Reading a nanobody interface on YaaA, side chain by side chain

An asparagine at the end of a helix sits in the middle of this binding site, where two nanobody loops meet. It belongs to the target, the S4 domain-containing protein YaaA from Bacillota. All the structures and binding changes described here are computational predictions, not laboratory observations.

The target sequence: MVKIKGEYITLGQLLKKEGLIAAGGETRFFIENNLIKVNNELETRRGKKLFDGDVVEINSEKFVIKNED

The starting nanobody, 124 residues long: QWQLVESGGGLVQAGGSLRLSCTASGRLSGYFVAGWYRQTAGNEREWVAYITVLGNTKYADSVKGRFTISRDNAKNTVYLQMNSLKPEDTAVYYCAAARFLFPGRDEESKYSSWGQGTPVTVSS

The predicted pose of the binder on its target:
Amino acid sequence: MVKIKGEYITLGQLLKKEGLIAAGGETRFFIENNLIKVNNELETRRGKKLFDGDVVEINSEKFVIKNED
Amino acid sequence: QWQLVESGGGLVQAGGSLRLSCTASGRLSGYFVAGWYRQTAGNEREWVAYITVLGNTKYADSVKGRFTISRDNAKNTVYLQMNSLKPEDTAVYYCAAARFLFPGRDEESKYSSWGQGTPVTVSS
């Protein structure tokens, strides 16, 4: 469960928030070397908006987006 | 959780070839990053190669051009083809699995599962 304060978080922001990258410059490397799906569809865009209830799967690990409200 | 079994090790003359296999069971029927490491007595484990879920590969400088890592996802198996073997390749070879490939270099501590090792001896 990944809690967010705003309406959405981008994929790039999620990767940084979860500690999978240290800085935005690492995002392209991560996306090119790991299999990322959003709601079971392949995703390669760092700017993809992720809303409450979205399921991000990275390789075999799931991250579910949840508003803090 | 993840269980990894290596095979294919043994004794080989310098210049020869071996193919190591690493078969995963349990949770690894999903997607994983795989790596090979090797260790000689009294030394730290040395990274050899990795392969990502997407099939991207990277090799340590000491093995580039001689070793090839590959995977067969239908069999949950990762291979290390070792050609032009040298006495300095003598080591116990370990397979490891991780959830993600992080930017920069592979980090040994990020592998959550390790095999028991398969010994390789390269005679002069």

Numbering runs sequentially along each chain, with no antibody scheme, which makes that asparagine Asn33. The binder's CDR2 loop meets it with Thr52, Leu54 and Asn56, while CDR3 arrives with Leu101. Nearby, binder Phe100 lies in a largely hydrophobic patch, and binder Arg99 pairs with target Glu61. From CDR1, Tyr31 reaches target Leu35, Asn59 and Ser60. Each candidate is compared with the baseline, meaning the best design so far.

What does N56T do to the interaction with the target? Nothing notable: predicted binding holds, and the baseline stays. In CDR2, Asn56 hydrogen-bonds to target Asn33 and the backbone of Glu32, whereas the shorter threonine only grazes Asn33. Those bonds may offer little net gain, since water can satisfy the same groups.

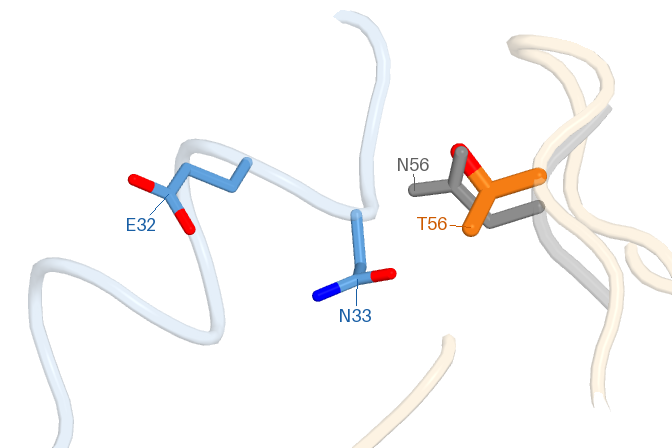
N56T beside target Glu32 and Asn33, with the old side chain in gray, the new one in orange and target residues in blue. Only one of the repeated predictions is pictured each time, with dashes for its possible hydrogen bonds; the text counts only contacts that most of the models share.

Does the F102I variant bind more poorly than the baseline, or more strongly? Far more strongly, the prediction says, and it becomes the baseline. This CDR3 position rests against target Leu20 with either side chain. The branched isoleucine may fit more comfortably in this version of the loop, but the unchanged contact does not explain so large a gain.

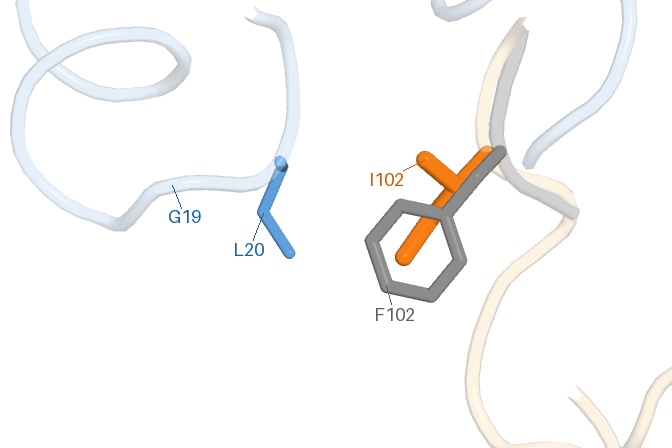
F102I beside target Gly19 and Leu20.

What consequence does Y31L+L101F have for binding? Predicted binding becomes stronger, and both substitutions are carried forward. In CDR1, Leu31 keeps tyrosine's contact with target Asn59 and its backbone hydrogen bond to Ser60. In CDR3, Phe101 keeps leucine's contacts with target Phe29 and Asn33 and its backbone bond to Asn34. An aromatic ring could suit Phe29 well, though neither substitution can be credited alone.

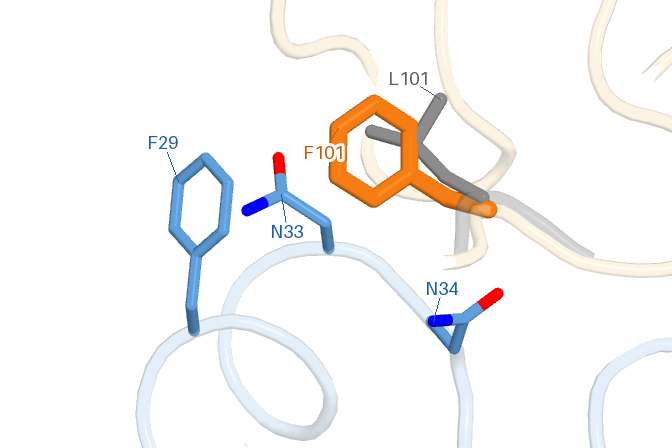
L101F with target Phe29, Asn33 and Asn34.

What is the verdict on G104E? Detrimental to predicted binding, so glycine stays. Gly104 in CDR3 brushes target Glu26, while the glutamate finds no lasting partner. Placing one negative charge near another may be unfavorable, and the loop may also miss glycine's backbone freedom.

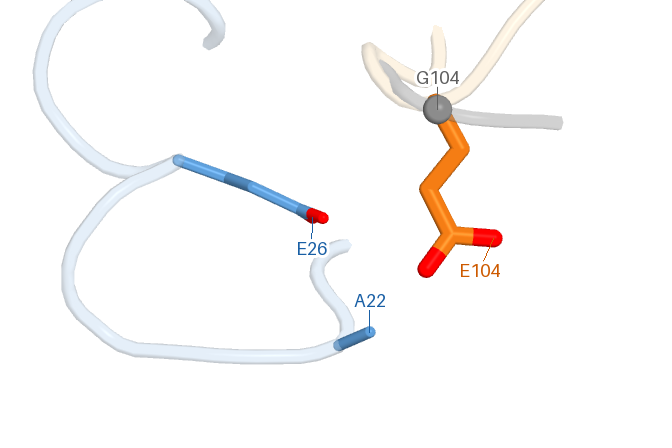
G104E near target Ala22 and Glu26.

How does T52S affect the interaction? It loosens the modelled interaction and is set aside. Either side chain at this CDR2 position touches target Asn33, and binder Leu54 even gains a contact with target Glu32. Serine lacks threonine's methyl group, so a looser fit or a more mobile loop is a plausible cause.

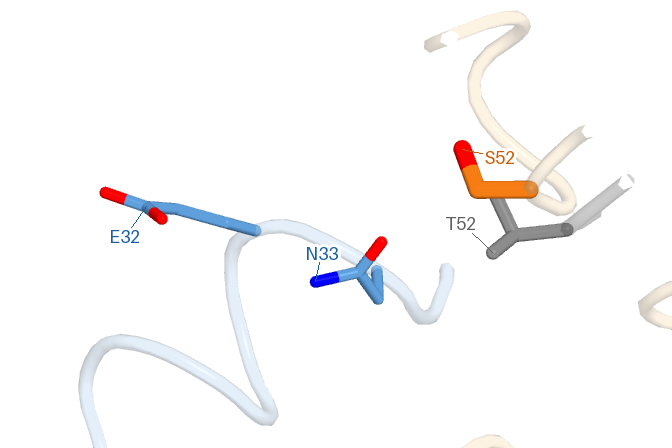
T52S beside target Glu32 and Asn33.

Is the F100Y variant a poorer or a stronger binder than the baseline? It is predicted to be poorer, and Phe100 remains in CDR3. Both rings sit among target Leu20, Phe30, Ile58, Glu61 and Phe63. Tyrosine brings a hydroxyl into these mostly nonpolar surroundings, where it probably gives up water without gaining a hydrogen bond in return.

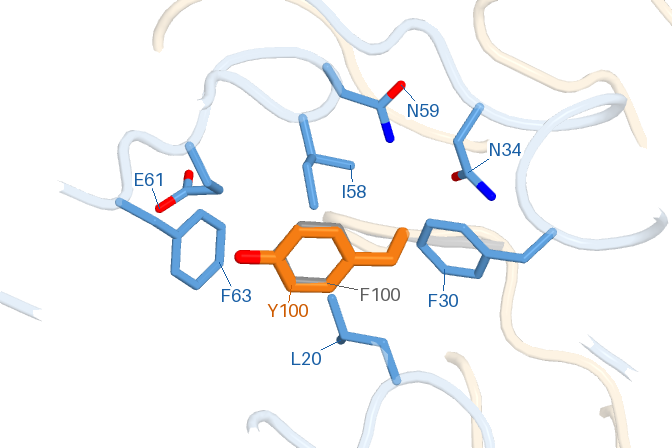
F100Y among target residues including Leu20, Phe30, Ile58, Glu61 and Phe63.

What follows for binding from F101Y? Computed binding becomes weaker, so the baseline keeps Phe101. The tyrosine preserves the contact with target Asn33 and the backbone bond to Asn34, but no longer lies against Phe29. A more polar ring may be less suited to this part of the helix surface.

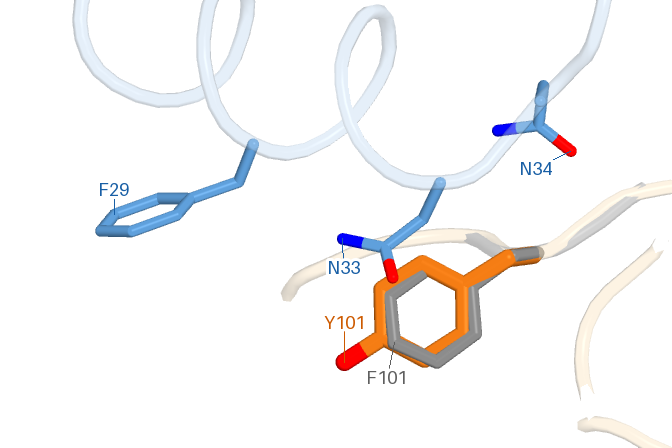
F101Y with target Phe29, Asn33 and Asn34.

And the verdict on R99Q? Detrimental in the model, so arginine stays. At this CDR3 position, glutamine retains the backbone bond to target Asn59 and still lies against Glu61, but a neutral hydrogen bond replaces the salt bridge. That suggests the acidic Glu61 prefers a positively charged partner to a merely polar one.

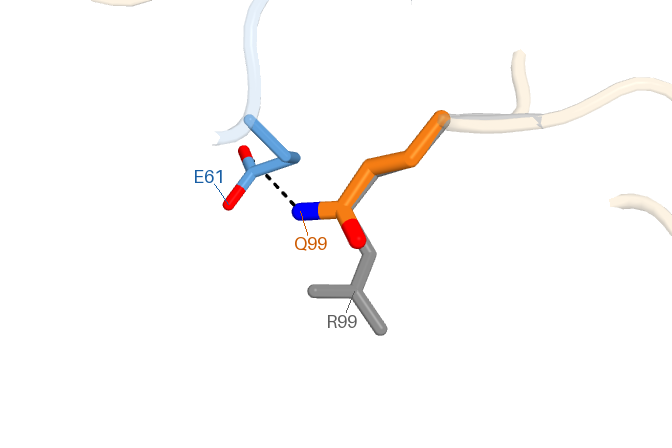
R99Q beside target Glu61.

What does I102F+E107R do to the interaction? It tightens the predicted interaction, and the pair enters the baseline. Binder position 102 returns to phenylalanine, still against target Leu20. Farther along CDR3, Glu107 has no stable contact, while Arg107 lightly touches target Phe29. Since isoleucine was preferred earlier, the charge reversal may be what helps, perhaps because target Glu26 and Glu32 make that helix acidic. No candidate tests it alone, however.

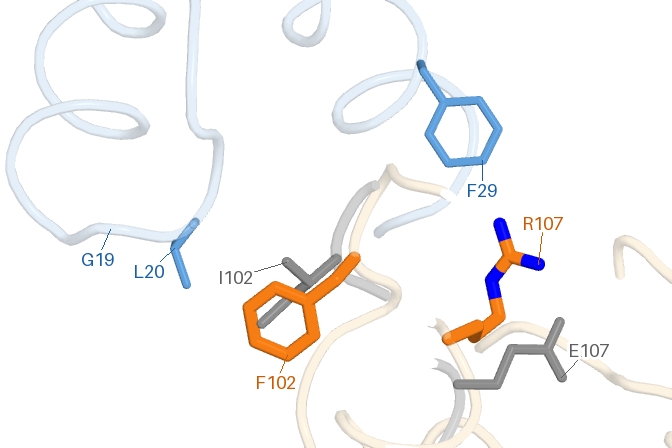
I102F+E107R with target Gly19, Leu20 and Phe29.

Would T52S+F100L bind better or worse than this baseline? Far worse, by prediction, and neither substitution is kept. The model cannot place this candidate reliably, so there are no new contacts to read. It trims both the threonine beside target Asn33 and the ring in the hydrophobic patch. Leucine may fill that patch poorly, but the two effects cannot be separated here.

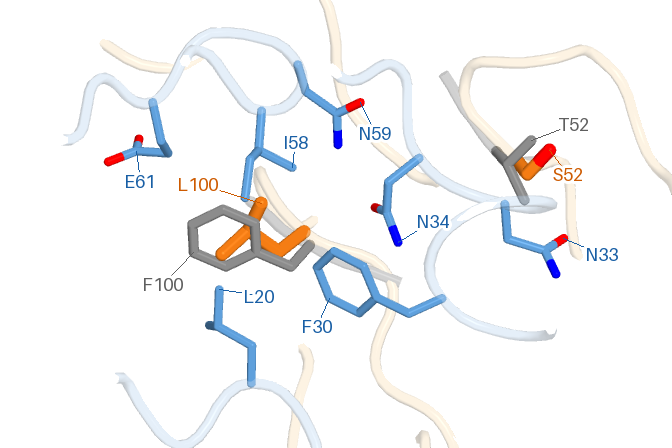
T52S+F100L with target residues including Leu20, Phe30, Asn33 and Ile58.

What consequence does T52S alone have on the current baseline? Predicted binding becomes much weaker, and Thr52 stays. Serine still meets target Asn33, but the binder's neighboring Val53 loses its contact with target Leu35. Both tests of this single substitution fit the idea that threonine's branched side chain helps set the shape of CDR2.

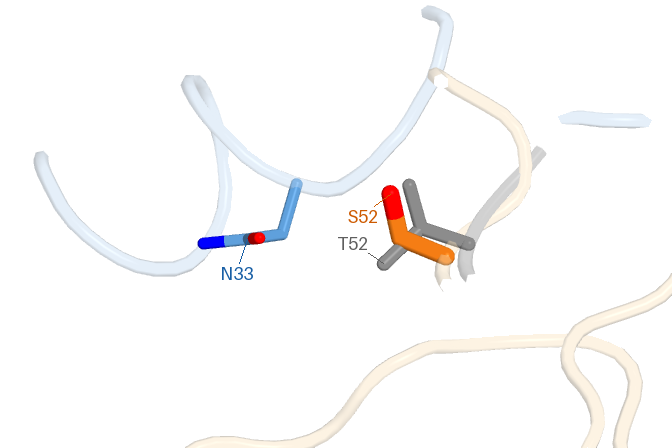
T52S beside target Asn33.

How should we judge F102L? As detrimental to computed binding, so it is dropped. Leucine keeps the contact with target Leu20 and adds one with Phe30, a reminder that touching more residues need not help. Given isoleucine's earlier success, this position does not simply demand a ring. Side-chain shape and the surrounding loop may both matter.

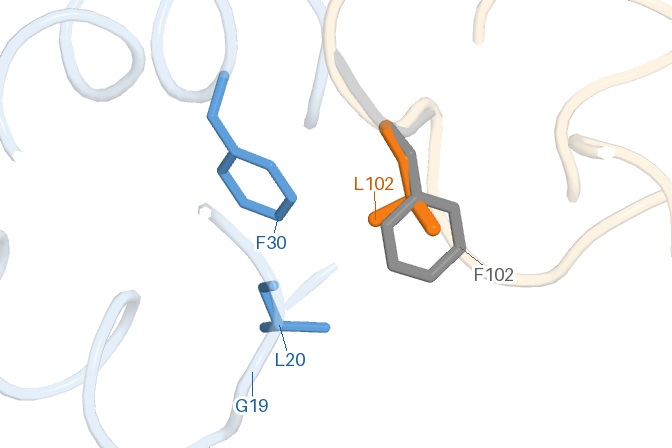
F102L with target Gly19, Leu20 and Phe30.

What does F101Y do to the interaction now that the binder carries Phe102 and Arg107? It greatly loosens the predicted interaction and is not kept. This time the contacts with target Phe29 and Asn33 and the backbone bond to Asn34 all survive. Losing Phe29 therefore cannot be the general explanation, and a cost of partly burying the hydroxyl would fit both results better.

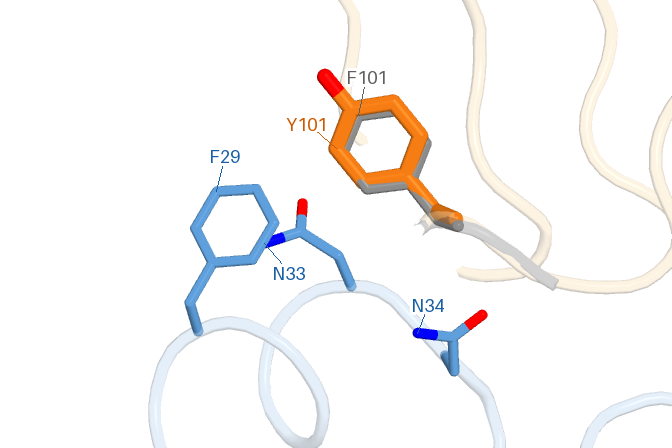
F101Y beside target Phe29, Asn33 and Asn34.

How does the F101Y+P103A variant compare with the baseline? It is expected to bind far more poorly, and the baseline stands. Tyr101 keeps the same partners. In CDR3, Pro103 touches target Ile21, Glu26 and Phe29, whereas alanine misses Ile21 and probably leaves the loop more flexible. Because F101Y alone already carries a large penalty, the alanine's share is unclear.

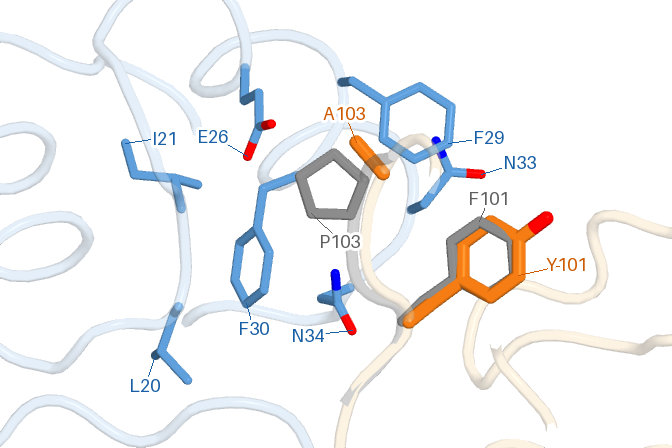
F101Y+P103A with target residues including Ile21, Glu26, Phe29 and Asn33.

What happens to binding with V53I+L54Y? It becomes much weaker in the model, so both are left behind. These larger CDR2 residues keep their contacts and add more: Ile53 reaches target Asn34, and Tyr54 hydrogen-bonds to that residue's backbone. Meanwhile, binder Thr52 loses target Asn33, and binder Asn56 loses its bonds to target Glu32 and Asn33. The added bulk seems to push the rest of the loop off the helix.

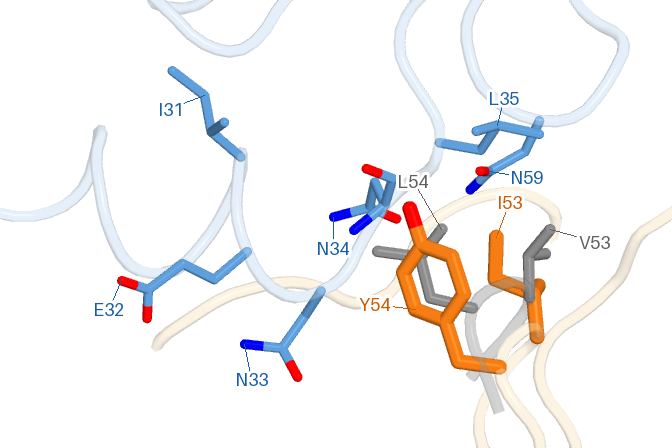
V53I+L54Y with target residues including Glu32, Asn33, Asn34, Leu35 and Asn59.

What is the verdict on R99I? Strongly detrimental to predicted binding, and Arg99 stays. The backbone bond to target Asn59 persists, but isoleucine loses both the salt bridge and the packing with Glu61. Glutamine, which still reaches Glu61, costs less on an earlier baseline, suggesting that reach and polarity count along with charge.

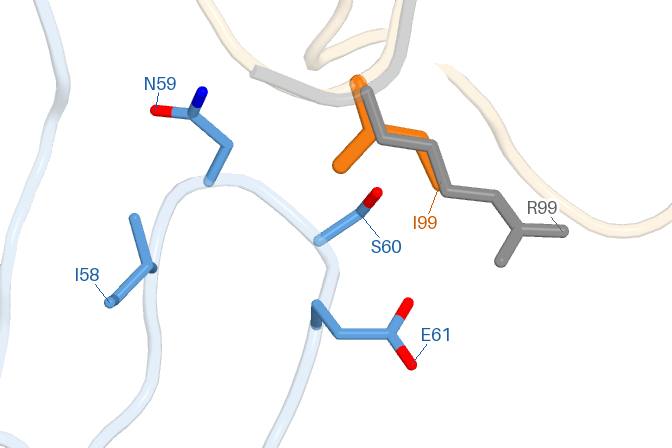
R99I beside target Ile58, Asn59, Ser60 and Glu61.

What does N56K do to the interaction? The modelled interaction holds about level, and the baseline keeps asparagine. Lysine gives up the hydrogen bonds to target Glu32 and Asn33 and only skims the latter, while binder Thr52 also slips away from Asn33. As with threonine at position 56, those bonds appear dispensable.

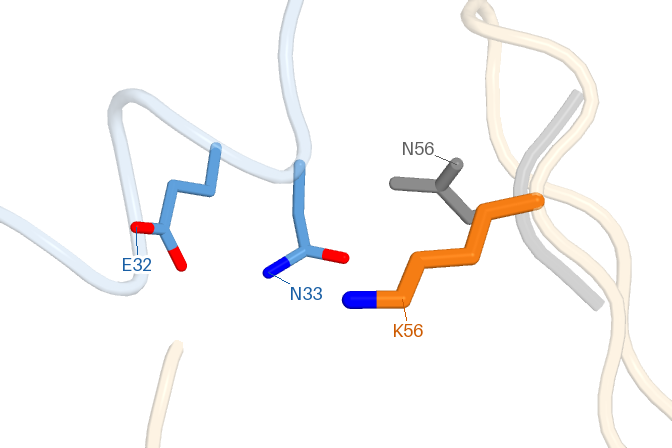
N56K beside target Glu32 and Asn33.

Does F101N+P103L bind more strongly or more poorly than the baseline? Far more poorly, according to the prediction, and it is discarded. No dependable bound arrangement emerges, so the explanation rests on chemistry. Asparagine removes the ring that meets target Phe29, and leucine removes proline's constraint on the CDR3 backbone. Either or both could be responsible.

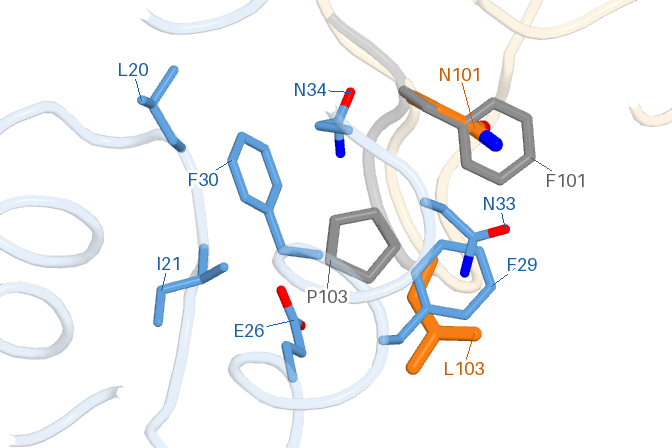
F101N+P103L with target residues including Ile21, Glu26, Phe29 and Asn33.

And the verdict on L28T? Beneficial for predicted binding, so it joins the baseline. Neither residue at this CDR1 position makes a persistent contact with the target, and binder Leu31 actually loses its packing against target Asn59. The contacts do not explain the gain, though an indirect effect on the loop's shape is possible.

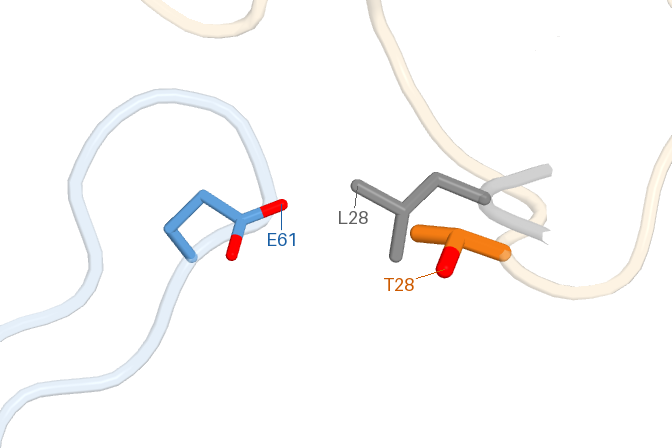
L28T shown with target Glu61.

That candidate is the best overall. It differs from the start by L28T+Y31L+L101F+E107R and is predicted to bind far more strongly, with a confidently modelled interface.

The final sequence: QWQLVESGGGLVQAGGSLRLSCTASGRTSGLFVAGWYRQTAGNEREWVAYITVLGNTKYADSVKGRFTISRDNAKNTVYLQMNSLKPEDTAVYYCAAARFFFPGRDRESKYSSWGQGTPVTVSS

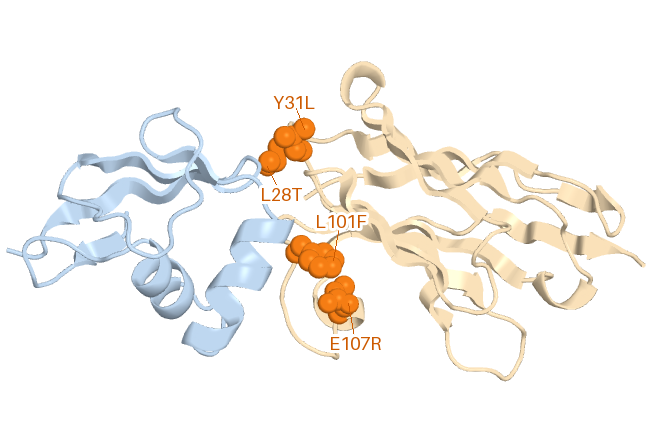
The whole final complex, with the target in pale blue, the binder in pale orange and side chains that differ from the start as orange spheres.

So what does YaaA want from a binder? The predictions favor a hydrophobic stretch of CDR3 with a positive charge at its edge. Binder Arg99 pairs with target Glu61, binder Phe100 fills the patch around target Leu20, Phe30, Ile58 and Phe63, and binder Phe101 covers target Phe29 and Asn33. Position 102 meets target Leu20 with phenylalanine or isoleucine, depending perhaps on context, and the best design keeps Pro103 against the helix. It also carries Leu31 and Arg107, each tested only in a pair, and Thr28, which helps without a lasting contact.

In CDR2, the predictions favor Thr52, Val53 and Leu54 against the target stretch from Asn33 to Leu35, while position 56 tolerates other polar side chains. They argue against adding a hydroxyl to the rings at 100 or 101, removing the charge at 99, or placing serine at 52, leucine at 102 or glutamate at 104. They also argue against enlarging 53 and 54 together, even though the larger side chains make new contacts.